# Mutating an antibody Fv against a DUF4160 domain-containing protein

Target, a DUF4160 domain-containing protein from Burkholderiaceae: MPTLLRILGYRVQIFTNDHSPPHVHVEKTSGPSCVFELNCPRGPLRLRTVKGRMSDRTIARLAELIEPEIERLCREWRTIHG

Starting Fv, numbered sequentially along each chain: VH: QVQLQESGPGLVKPSETLSLTCTVSGFSVSGAWWHWVRQAPGKGLEWLGVITLSGNTEYNTPFTSRLTISVDTSKNQFSLKLSSVTAADTAVYYCARLKEATLVHWGQGTLVTVSS VL: EIVLTQSPDFQSVTPKEKVTITCRASQSVGTSLHWYQQKPDQSPKLLIKHASTLQSGIPSRFSGSGSGTDFTLTINSLEAEDAATYYCQQFYNYPVTFGQGTKLEIK

Predicted structure:
């Protein structure tokens, strides 16, 4: 999947085989991952799932850094799925 | 409706760079993900790569070192550059638009021949 | 990379008969499997999206089925205009891949 953002060593991606509601995958190569719902058009982010070991501090920091990008990510989602 | 048209030289010499442009009509190039696909004569379809709204790219593995996809918003175009070409790069090249997670709109294709 | 294998490679068919083309994926693609028609000297045209959804403007004699690894394109009552090469294509994961194609001819 094209990487839309790189934050704290994680890739933020939208999968072309995904379905509503709008969400992003946040993952490291061979590492933990999570999924945030975007709540388009302006959030707030909602944590949907976590796979692997990811601390609450890391999740909160990822959400903080992704929050300013929600409108752009929502545009990418609509382009793919809308 | 959305129309896509490939353009560029039909003949390219080995070791040179193949350069193609897709002109988009009826839709903003800034509003979609854009793909390049090619088809060697008598062969099947081969995906080359994609560019997102934000300019992020993903390339098929054999092409990661040779392929560049870019957008020119002022001309409502996106383009492909494939460096160090050989006869194996002779193909019809298609541009395509992603919609509903599928390739719905395609250009008519342009043949590029790599020959001395 | 996900390999798609179509069967048959070639089929010669009498008009008005039913045609079945299969596509097998090397790993599950869920329902992210699509079918395209390509006539000589033309670009591919989307027929079926998401395994079974008919694209707008495509005749109802075309249908698709399957999920996971095994998929089928069906043409009920083949017409002469259906002579073409048919490709399956997956969007489950990158790189995007196509099947090798199935060429249909009219007897």
């Amino acid at each position: 999947m094209p990487t839309l953002l790189r934050i704290l060593g994680y890739r933020v991606q939208i999968f072309t085989n995904d379905h509503s509601p709008p969400h992003v995958h946040v993952e490291k190569t061979s590492g933990p991952s999570c999924v945030f719902e975007l709540n388009c058009p302006r959030g707030p982010l909602r944590l949907r799932t976590v796979k692997g070991r990811m601390s609450d501090r890391t999740i909160a920091r990822l959400a903080e850094l992704i929050e300013p990008e929600i409108e752009r990510l929502c545009r990418e989602w609509r382009t793919i799925h809308g | 409706q959305v129309q896509l048209q490939e353009s560029g030289p039909g003949l390219v010499k080995p070791s040179e760079t193949l350069s193609l442009t897709c002109t988009v009509s009826g839709f903003s190039v800034s509003g979609a993900w854009w793909h390049w696909v090619r088809q060697a004569p008598g062969k099947g379809l081969e995906w080359l790569g994609v560019i997102t709204l934000s300019g992020n790219t993903e390339y098929n593995t054999p092409f990661t070192s040779r392929l560049t996809i870019s957008v020119d918003t002022s001309k409502n175009q996106f383009s492909l550059k494939l460096s160090s070409v050989t006869a194996a790069d002779t193909a019809v090249y298609y541009c395509a638009r992603l919609k509903e997670a599928t390739l719905v709109h395609w250009g008519q294709g342009t043949l590029v021949t790599v020959s001395s | 990379e996900i390999v798609l294998t179509q069967s048959p490679d070639f089929q010669s068919v009498t008009p008005k008969e039913k045609v079945t083309i299969t596509c097998r994926a090397s790993q599950s693609v869920g329902t992210s499997l699509h079918w395209y028609q390509q006539k000589p000297d033309q670009s591919p045209k989307l027929l079926i999206k998401h395994a079974s959804t008919l694209q707008s403007g495509i005749p109802s004699r075309f249908s698709g089925s399957g999920s996971g690894t095994d998929f089928t394109l069906t043409i009920n009552s083949l017409e002469a205009e259906d002579a073409a090469t048919y490709y399956c294509q997956q969007f489950y994961n990158y790189p995007v891949t196509f099947g090798q194609g199935t060429k249909l001819e009219i007897k």

Every structure and binding effect described here is predicted by computation, not measured.

1. Here light-chain Y to F at position 94 lowers predicted binding, so the starting design remains the reference. Y94 rests against target M1, P2 and T16, whereas the mutant cannot be placed reliably on the target. Only a hydroxyl is removed, which suggests that it matters, although the contacts do not show why.

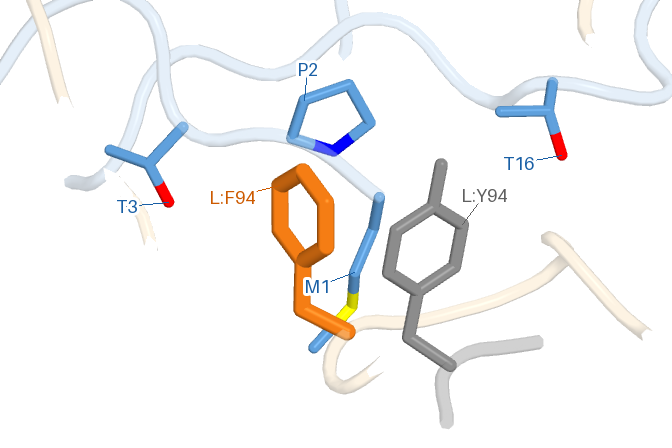
Light-chain Y (gray) to F (orange) at position 94, with target M1, P2, T3 and T16 (blue). These views use one predicted model apiece and draw its polar contacts as dashes; only those that persist from model to model count as bonds in the text.

2. Versus the reference, the mutant with heavy-chain G to Q at position 31 and E to L at 58, plus light-chain Y to I at 94, is predicted to be the weaker binder. Originally G31 grazes target T79, E58 meets target P2, and Y94 covers target M1, P2 and T16. No dependable complex emerges, and the individual effects cannot be separated.

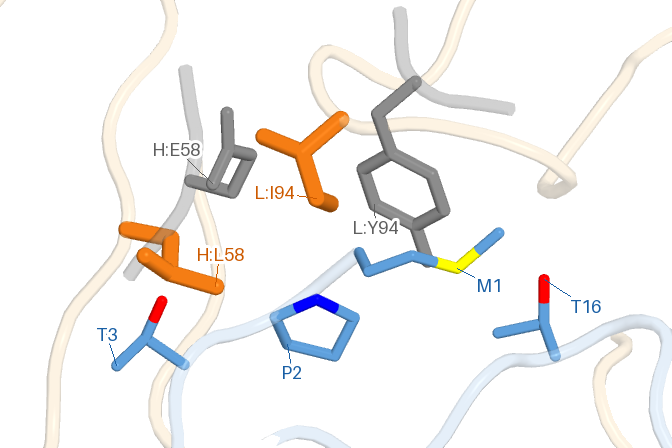
Light-chain Y to I at 94 and heavy-chain E to L at 58, with target M1, P2, T3 and T16.

3. Introduced together, heavy-chain G to S at position 31 and light-chain Y to F at 94 compromise predicted affinity. The binding geometry is again uncertain. Since F94 is unfavorable alone, this says little about serine beside target T79.

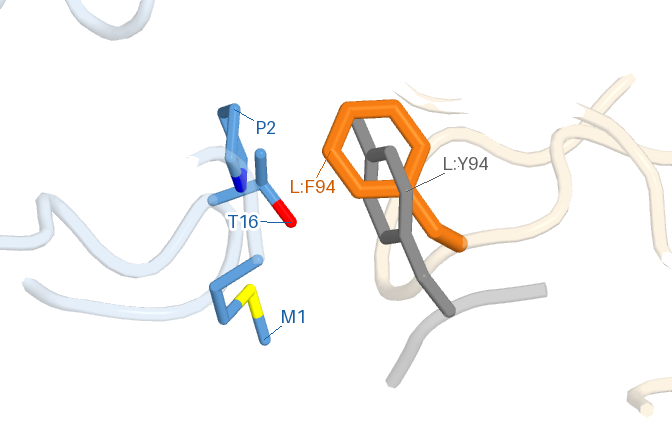
Light-chain Y to F at 94, with target M1, P2 and T16.

4. As a result of heavy-chain S to D at position 54 and A to L at 101, predicted affinity increases, and this mutant becomes the reference. In CDR-H2, D54 trades serine's side-chain hydrogen bonds to target R72 and E76 for salt bridges to R72 and R75, keeping its backbone bond to E76 despite their like charges. In CDR-H3, L101 retains the backbone bond to target I80 and adds packing against T16, I80 and H81. Charge pairing, extra burial or both could explain the gain.

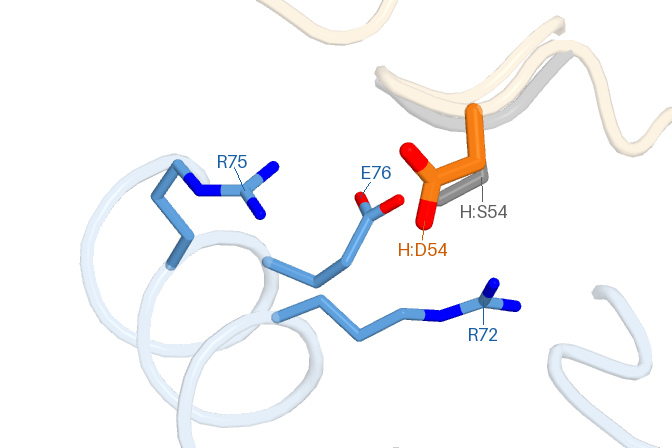
Heavy-chain S to D at 54, with target R72, R75 and E76.

5. Following heavy-chain L to V at position 98, the target is expected to be bound about as well as by the reference, which keeps leucine. Both side chains reach target I80. Heavy-chain W33 gains contact with target T79, and light-chain F91 with target I80, perhaps offsetting valine's smaller size.

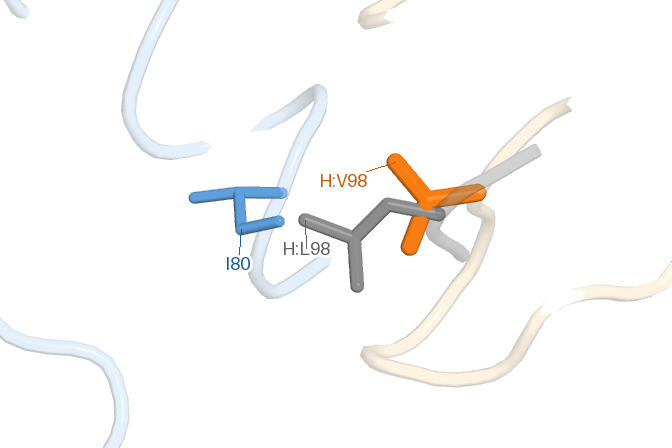
Heavy-chain L to V at 98, with target I80.

6. The mutant with heavy-chain E to S at position 58 and E to L at 100, plus light-chain Y to S at 92, is predicted to bind far less tightly than the reference. Beforehand, E58 lies against target M1 and P2, E100 bonds to the target's I80 backbone, and Y92 contacts target N17. Shortening residues 58 and 92 may cost packing, but there is no trustworthy complex to confirm this.

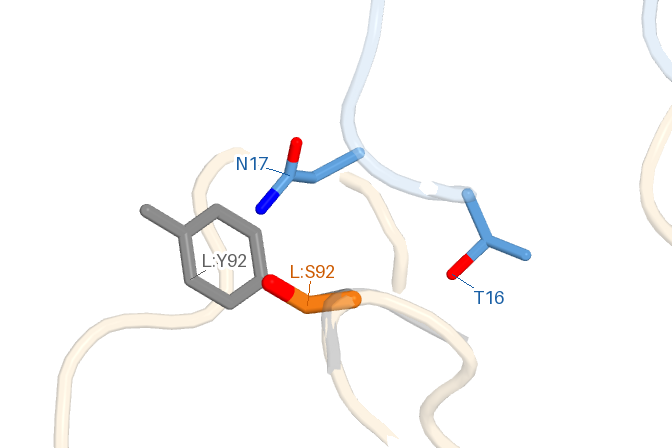
Light-chain Y to S at 92, overlaid on the reference pose, with target T16 and N17.

7. Here heavy-chain W to R at position 33 and N to D at 56 sharply lower predicted binding. W33, in CDR-H1, touches target P2 and I80 and hydrogen-bonds to E76, while N56 lies against target T3 and L4. The mutant's placement is unresolved, but new charges plausibly suit this partly nonpolar surface poorly.

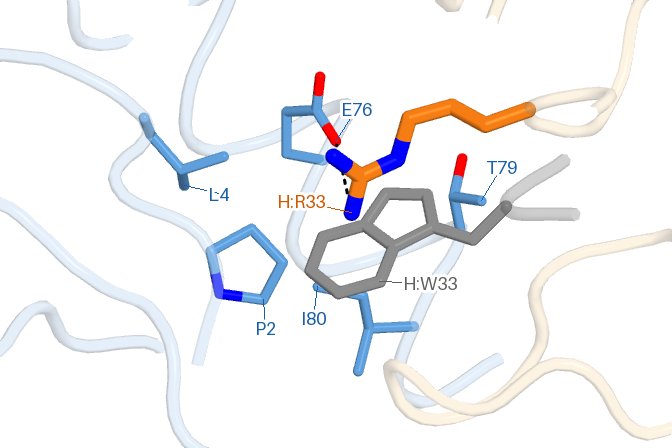
Heavy-chain W to R at 33, with target P2, L4, E76, T79 and I80.

8. Versus the reference, the mutant with heavy-chain L to P at position 53 is predicted to be much the weaker binder. L53 lies along the target helix at R75, E76 and T79, and its backbone hydrogen-bonds to E76. Proline lacks an amide hydrogen and constrains the loop, which may explain why no convincing complex appears.

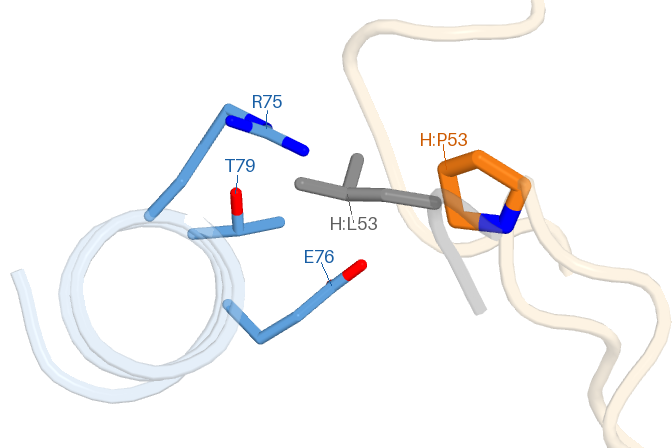
Heavy-chain L to P at 53, with target R75, E76 and T79.

9. Introduced together, heavy-chain T to I at position 52 and light-chain F to Y at 91 and Y to T at 94 compromise computed affinity. Residue 52 keeps target P2 but exchanges L4 for E76. Residue 91 keeps its backbone bond to target T16 but loses the packing there, and light-chain Y92 loses its bond to target N17. New hydrogen bonds, including one from T94 to the target's M1 backbone, apparently do not compensate.

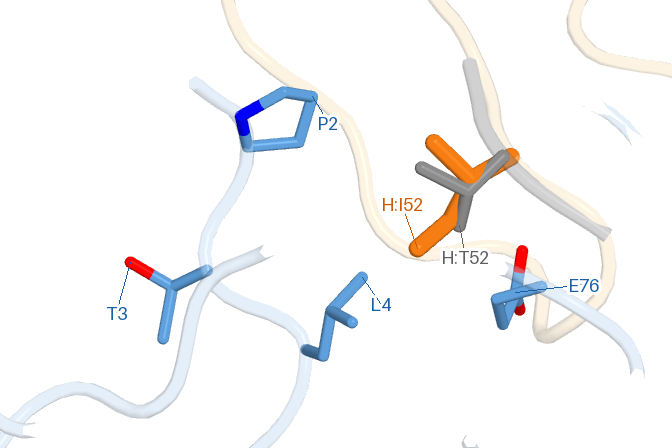
Heavy-chain T to I at 52, with target P2, T3, L4 and E76.

10. As a result of heavy-chain E to D at position 58, predicted affinity increases, and D58 joins the reference. It preserves packing against target M1 and P2 and adds a hydrogen bond to the M1 backbone. The charge is unchanged, so the shorter side chain probably fits the target's N-terminus better.

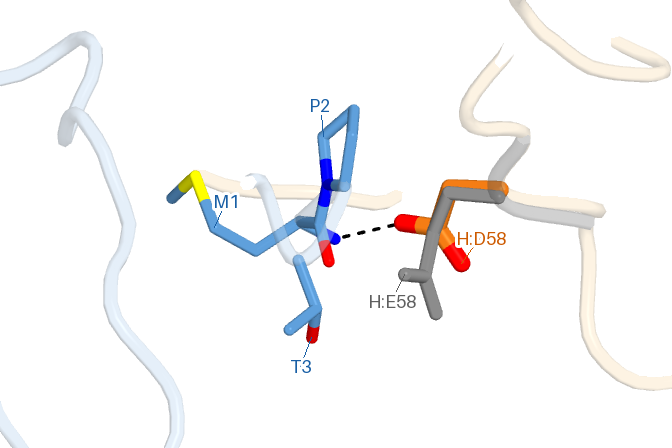
Heavy-chain E to D at 58, with target M1, P2 and T3.

11. Following heavy-chain E to N at position 100, the target is expected to be bound about as well as by the reference, which stays unchanged. Either residue bonds to target I80 backbone to backbone, which may explain the tolerance. Heavy-chain W33 also picks up target T79, without evident benefit.

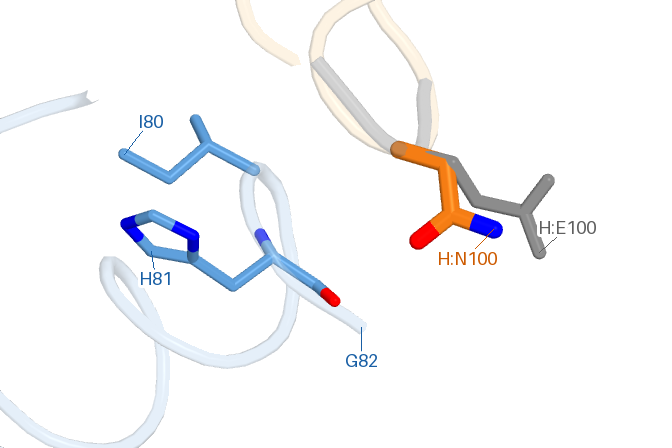
Heavy-chain E to N at 100, with target I80, H81 and G82.

12. The mutant with heavy-chain E to N at position 100 and V to Q at 104, plus light-chain V to P at 96, is predicted to bind more tightly than the reference and replaces it. N100 keeps the backbone bond to target I80, and heavy-chain W33 gains contact with target L4. Positions 104 and 96 make no lasting target contact before or after. Since N100 alone is neutral, one or both may act indirectly, perhaps by shaping the loops.

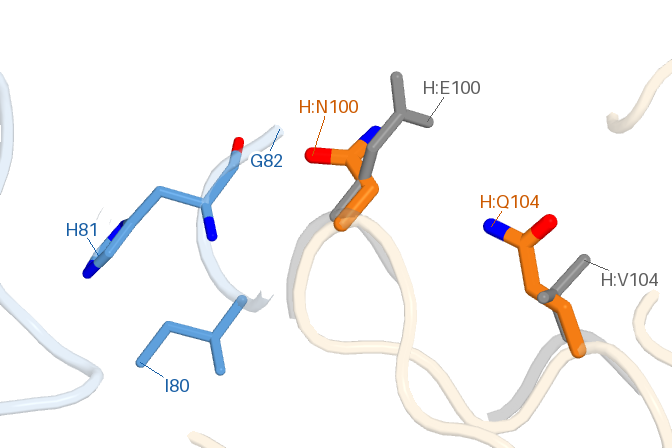
Heavy-chain E to N at 100 and V to Q at 104, with target I80, H81 and G82.

13. Here light-chain F to S at position 91 and Y to Q at 92 lower predicted binding. S91 retains a backbone bond to target T16, and Q92 hydrogen-bonds to target N17. However, the aromatic packing against both disappears, as does heavy-chain W33's packing against target L4 and E76. Polar contacts seem a poor substitute for these CDR-L3 rings.

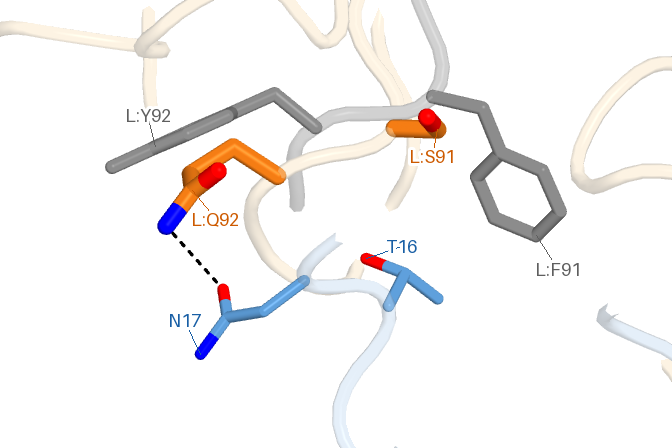
Light-chain F to S at 91 and Y to Q at 92, with target T16 and N17.

14. Versus the reference, the mutant with heavy-chain A to S at position 32, plus light-chain Y to Q at 92 and Y to E at 94, is predicted to be far weaker in binding. Residue 32 still only brushes target T79. Q92 hydrogen-bonds to target N17 instead of T16, and E94 bonds to the target's M1 backbone but gives up P2 and T16. Light-chain F91 also stops packing against T16, so uncovering this target loop may contribute.

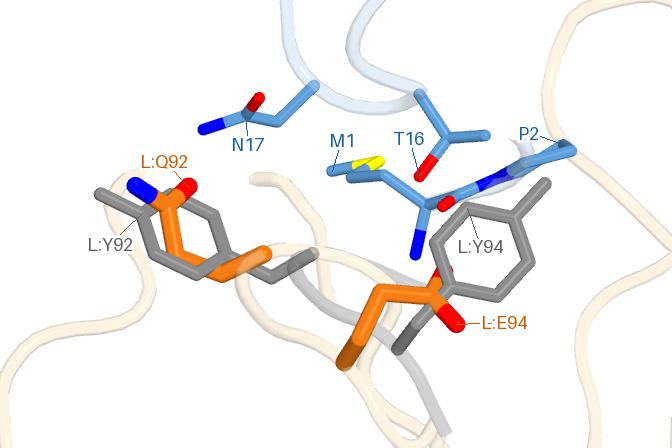
Light-chain Y to E at 94 and Y to Q at 92, with target M1, P2, T16 and N17.

15. Introduced alone, heavy-chain W to F at position 33 severely compromises predicted affinity. Tryptophan spans target P2, L4, E76 and I80 and hydrogen-bonds to E76, whereas the mutant finds no reliable binding position. Phenylalanine is smaller and lacks the indole NH, so an aromatic ring alone seems insufficient.

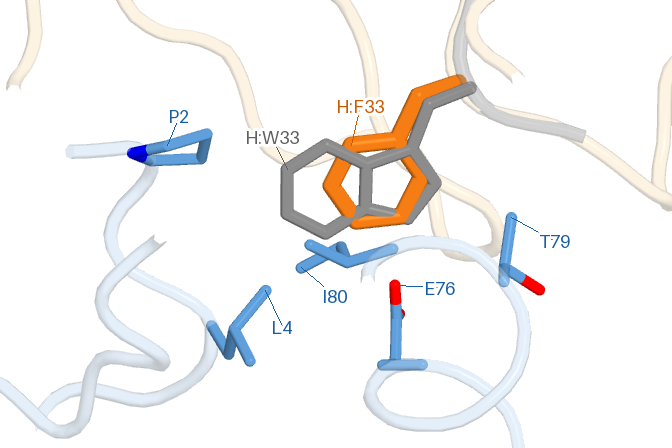
Heavy-chain W to F at 33, with target P2, L4, E76, T79 and I80.

16. As a result of heavy-chain L to D at position 53 and light-chain N to S at 93, predicted affinity decreases steeply. N93 only skims target T16 and N17, whereas D53 would replace leucine's helix packing with a negative charge beside target E76. That makes D53 the likelier cause, though the mutant's contacts are uncertain.

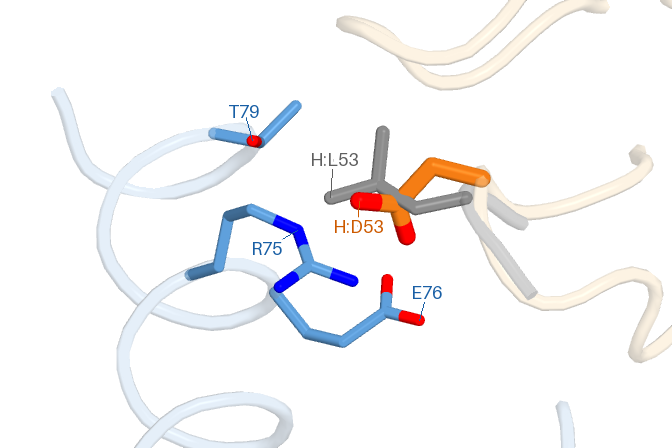
Heavy-chain L to D at 53, overlaid on the reference pose, with target R75, E76 and T79.

17. Following heavy-chain D to W at position 58, the target is expected to be bound less well than by the reference. Tryptophan still touches target M1 and P2 but loses the hydrogen bond to the M1 backbone, and heavy-chain V50 loses contact with P2. A well-placed polar group appears more useful here than bulk.

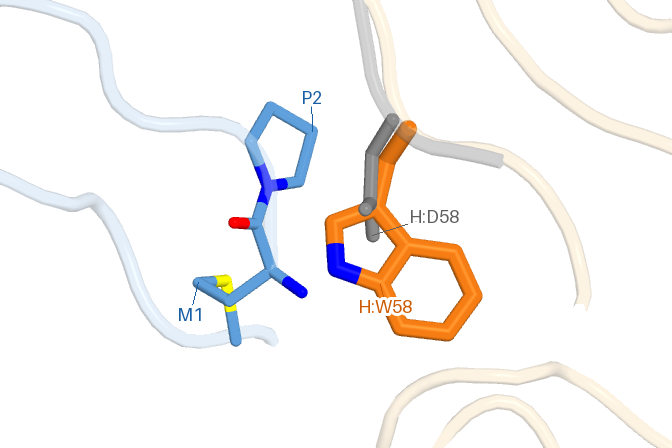
Heavy-chain D to W at 58, with target M1 and P2.

The best design overall is mutant 12, which has a confidently modelled interface and is predicted to bind far better than the starting Fv. It carries heavy-chain D54, D58, N100, L101 and Q104, and light-chain P96.

Final sequence: VH: QVQLQESGPGLVKPSETLSLTCTVSGFSVSGAWWHWVRQAPGKGLEWLGVITLDGNTDYNTPFTSRLTISVDTSKNQFSLKLSSVTAADTAVYYCARLKNLTLQHWGQGTLVTVSS VL: EIVLTQSPDFQSVTPKEKVTITCRASQSVGTSLHWYQQKPDQSPKLLIKHASTLQSGIPSRFSGSGSGTDFTLTINSLEAEDAATYYCQQFYNYPPTFGQGTKLEIK

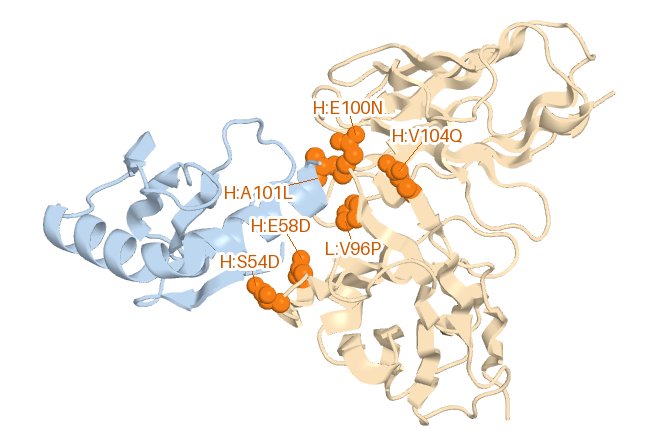
The final complex, with the target pale blue, the binder pale orange and the mutated side chains as orange spheres.

The predictions favor a binder that holds the target's N-terminus, its R72 to H81 helix and its T16–N17 loop together. On the heavy chain, they favor tryptophan at 33 to bridge the N-terminus and helix, and leucine at 53 to lie along that helix, each also hydrogen-bonding to target E76. At heavy-chain 58, a short aspartate suits the target's M1 backbone. Heavy-chain D54, facing target R72, and L101, against target T16, I80 and H81, are favored as a pair. Heavy-chain 98 tolerates valine and 100 asparagine, while heavy-chain Q104 and light-chain P96 are supported only in combination with N100.

On the light chain, the predictions favor aromatic F91 and Y92 over the target loop, and specifically tyrosine at 94. They argue against replacing heavy-chain W33, putting proline or probably an acid at heavy-chain 53, adding bulk at heavy-chain 58, and trading the light chain's aromatic packing for smaller polar side chains, even when new hydrogen bonds form.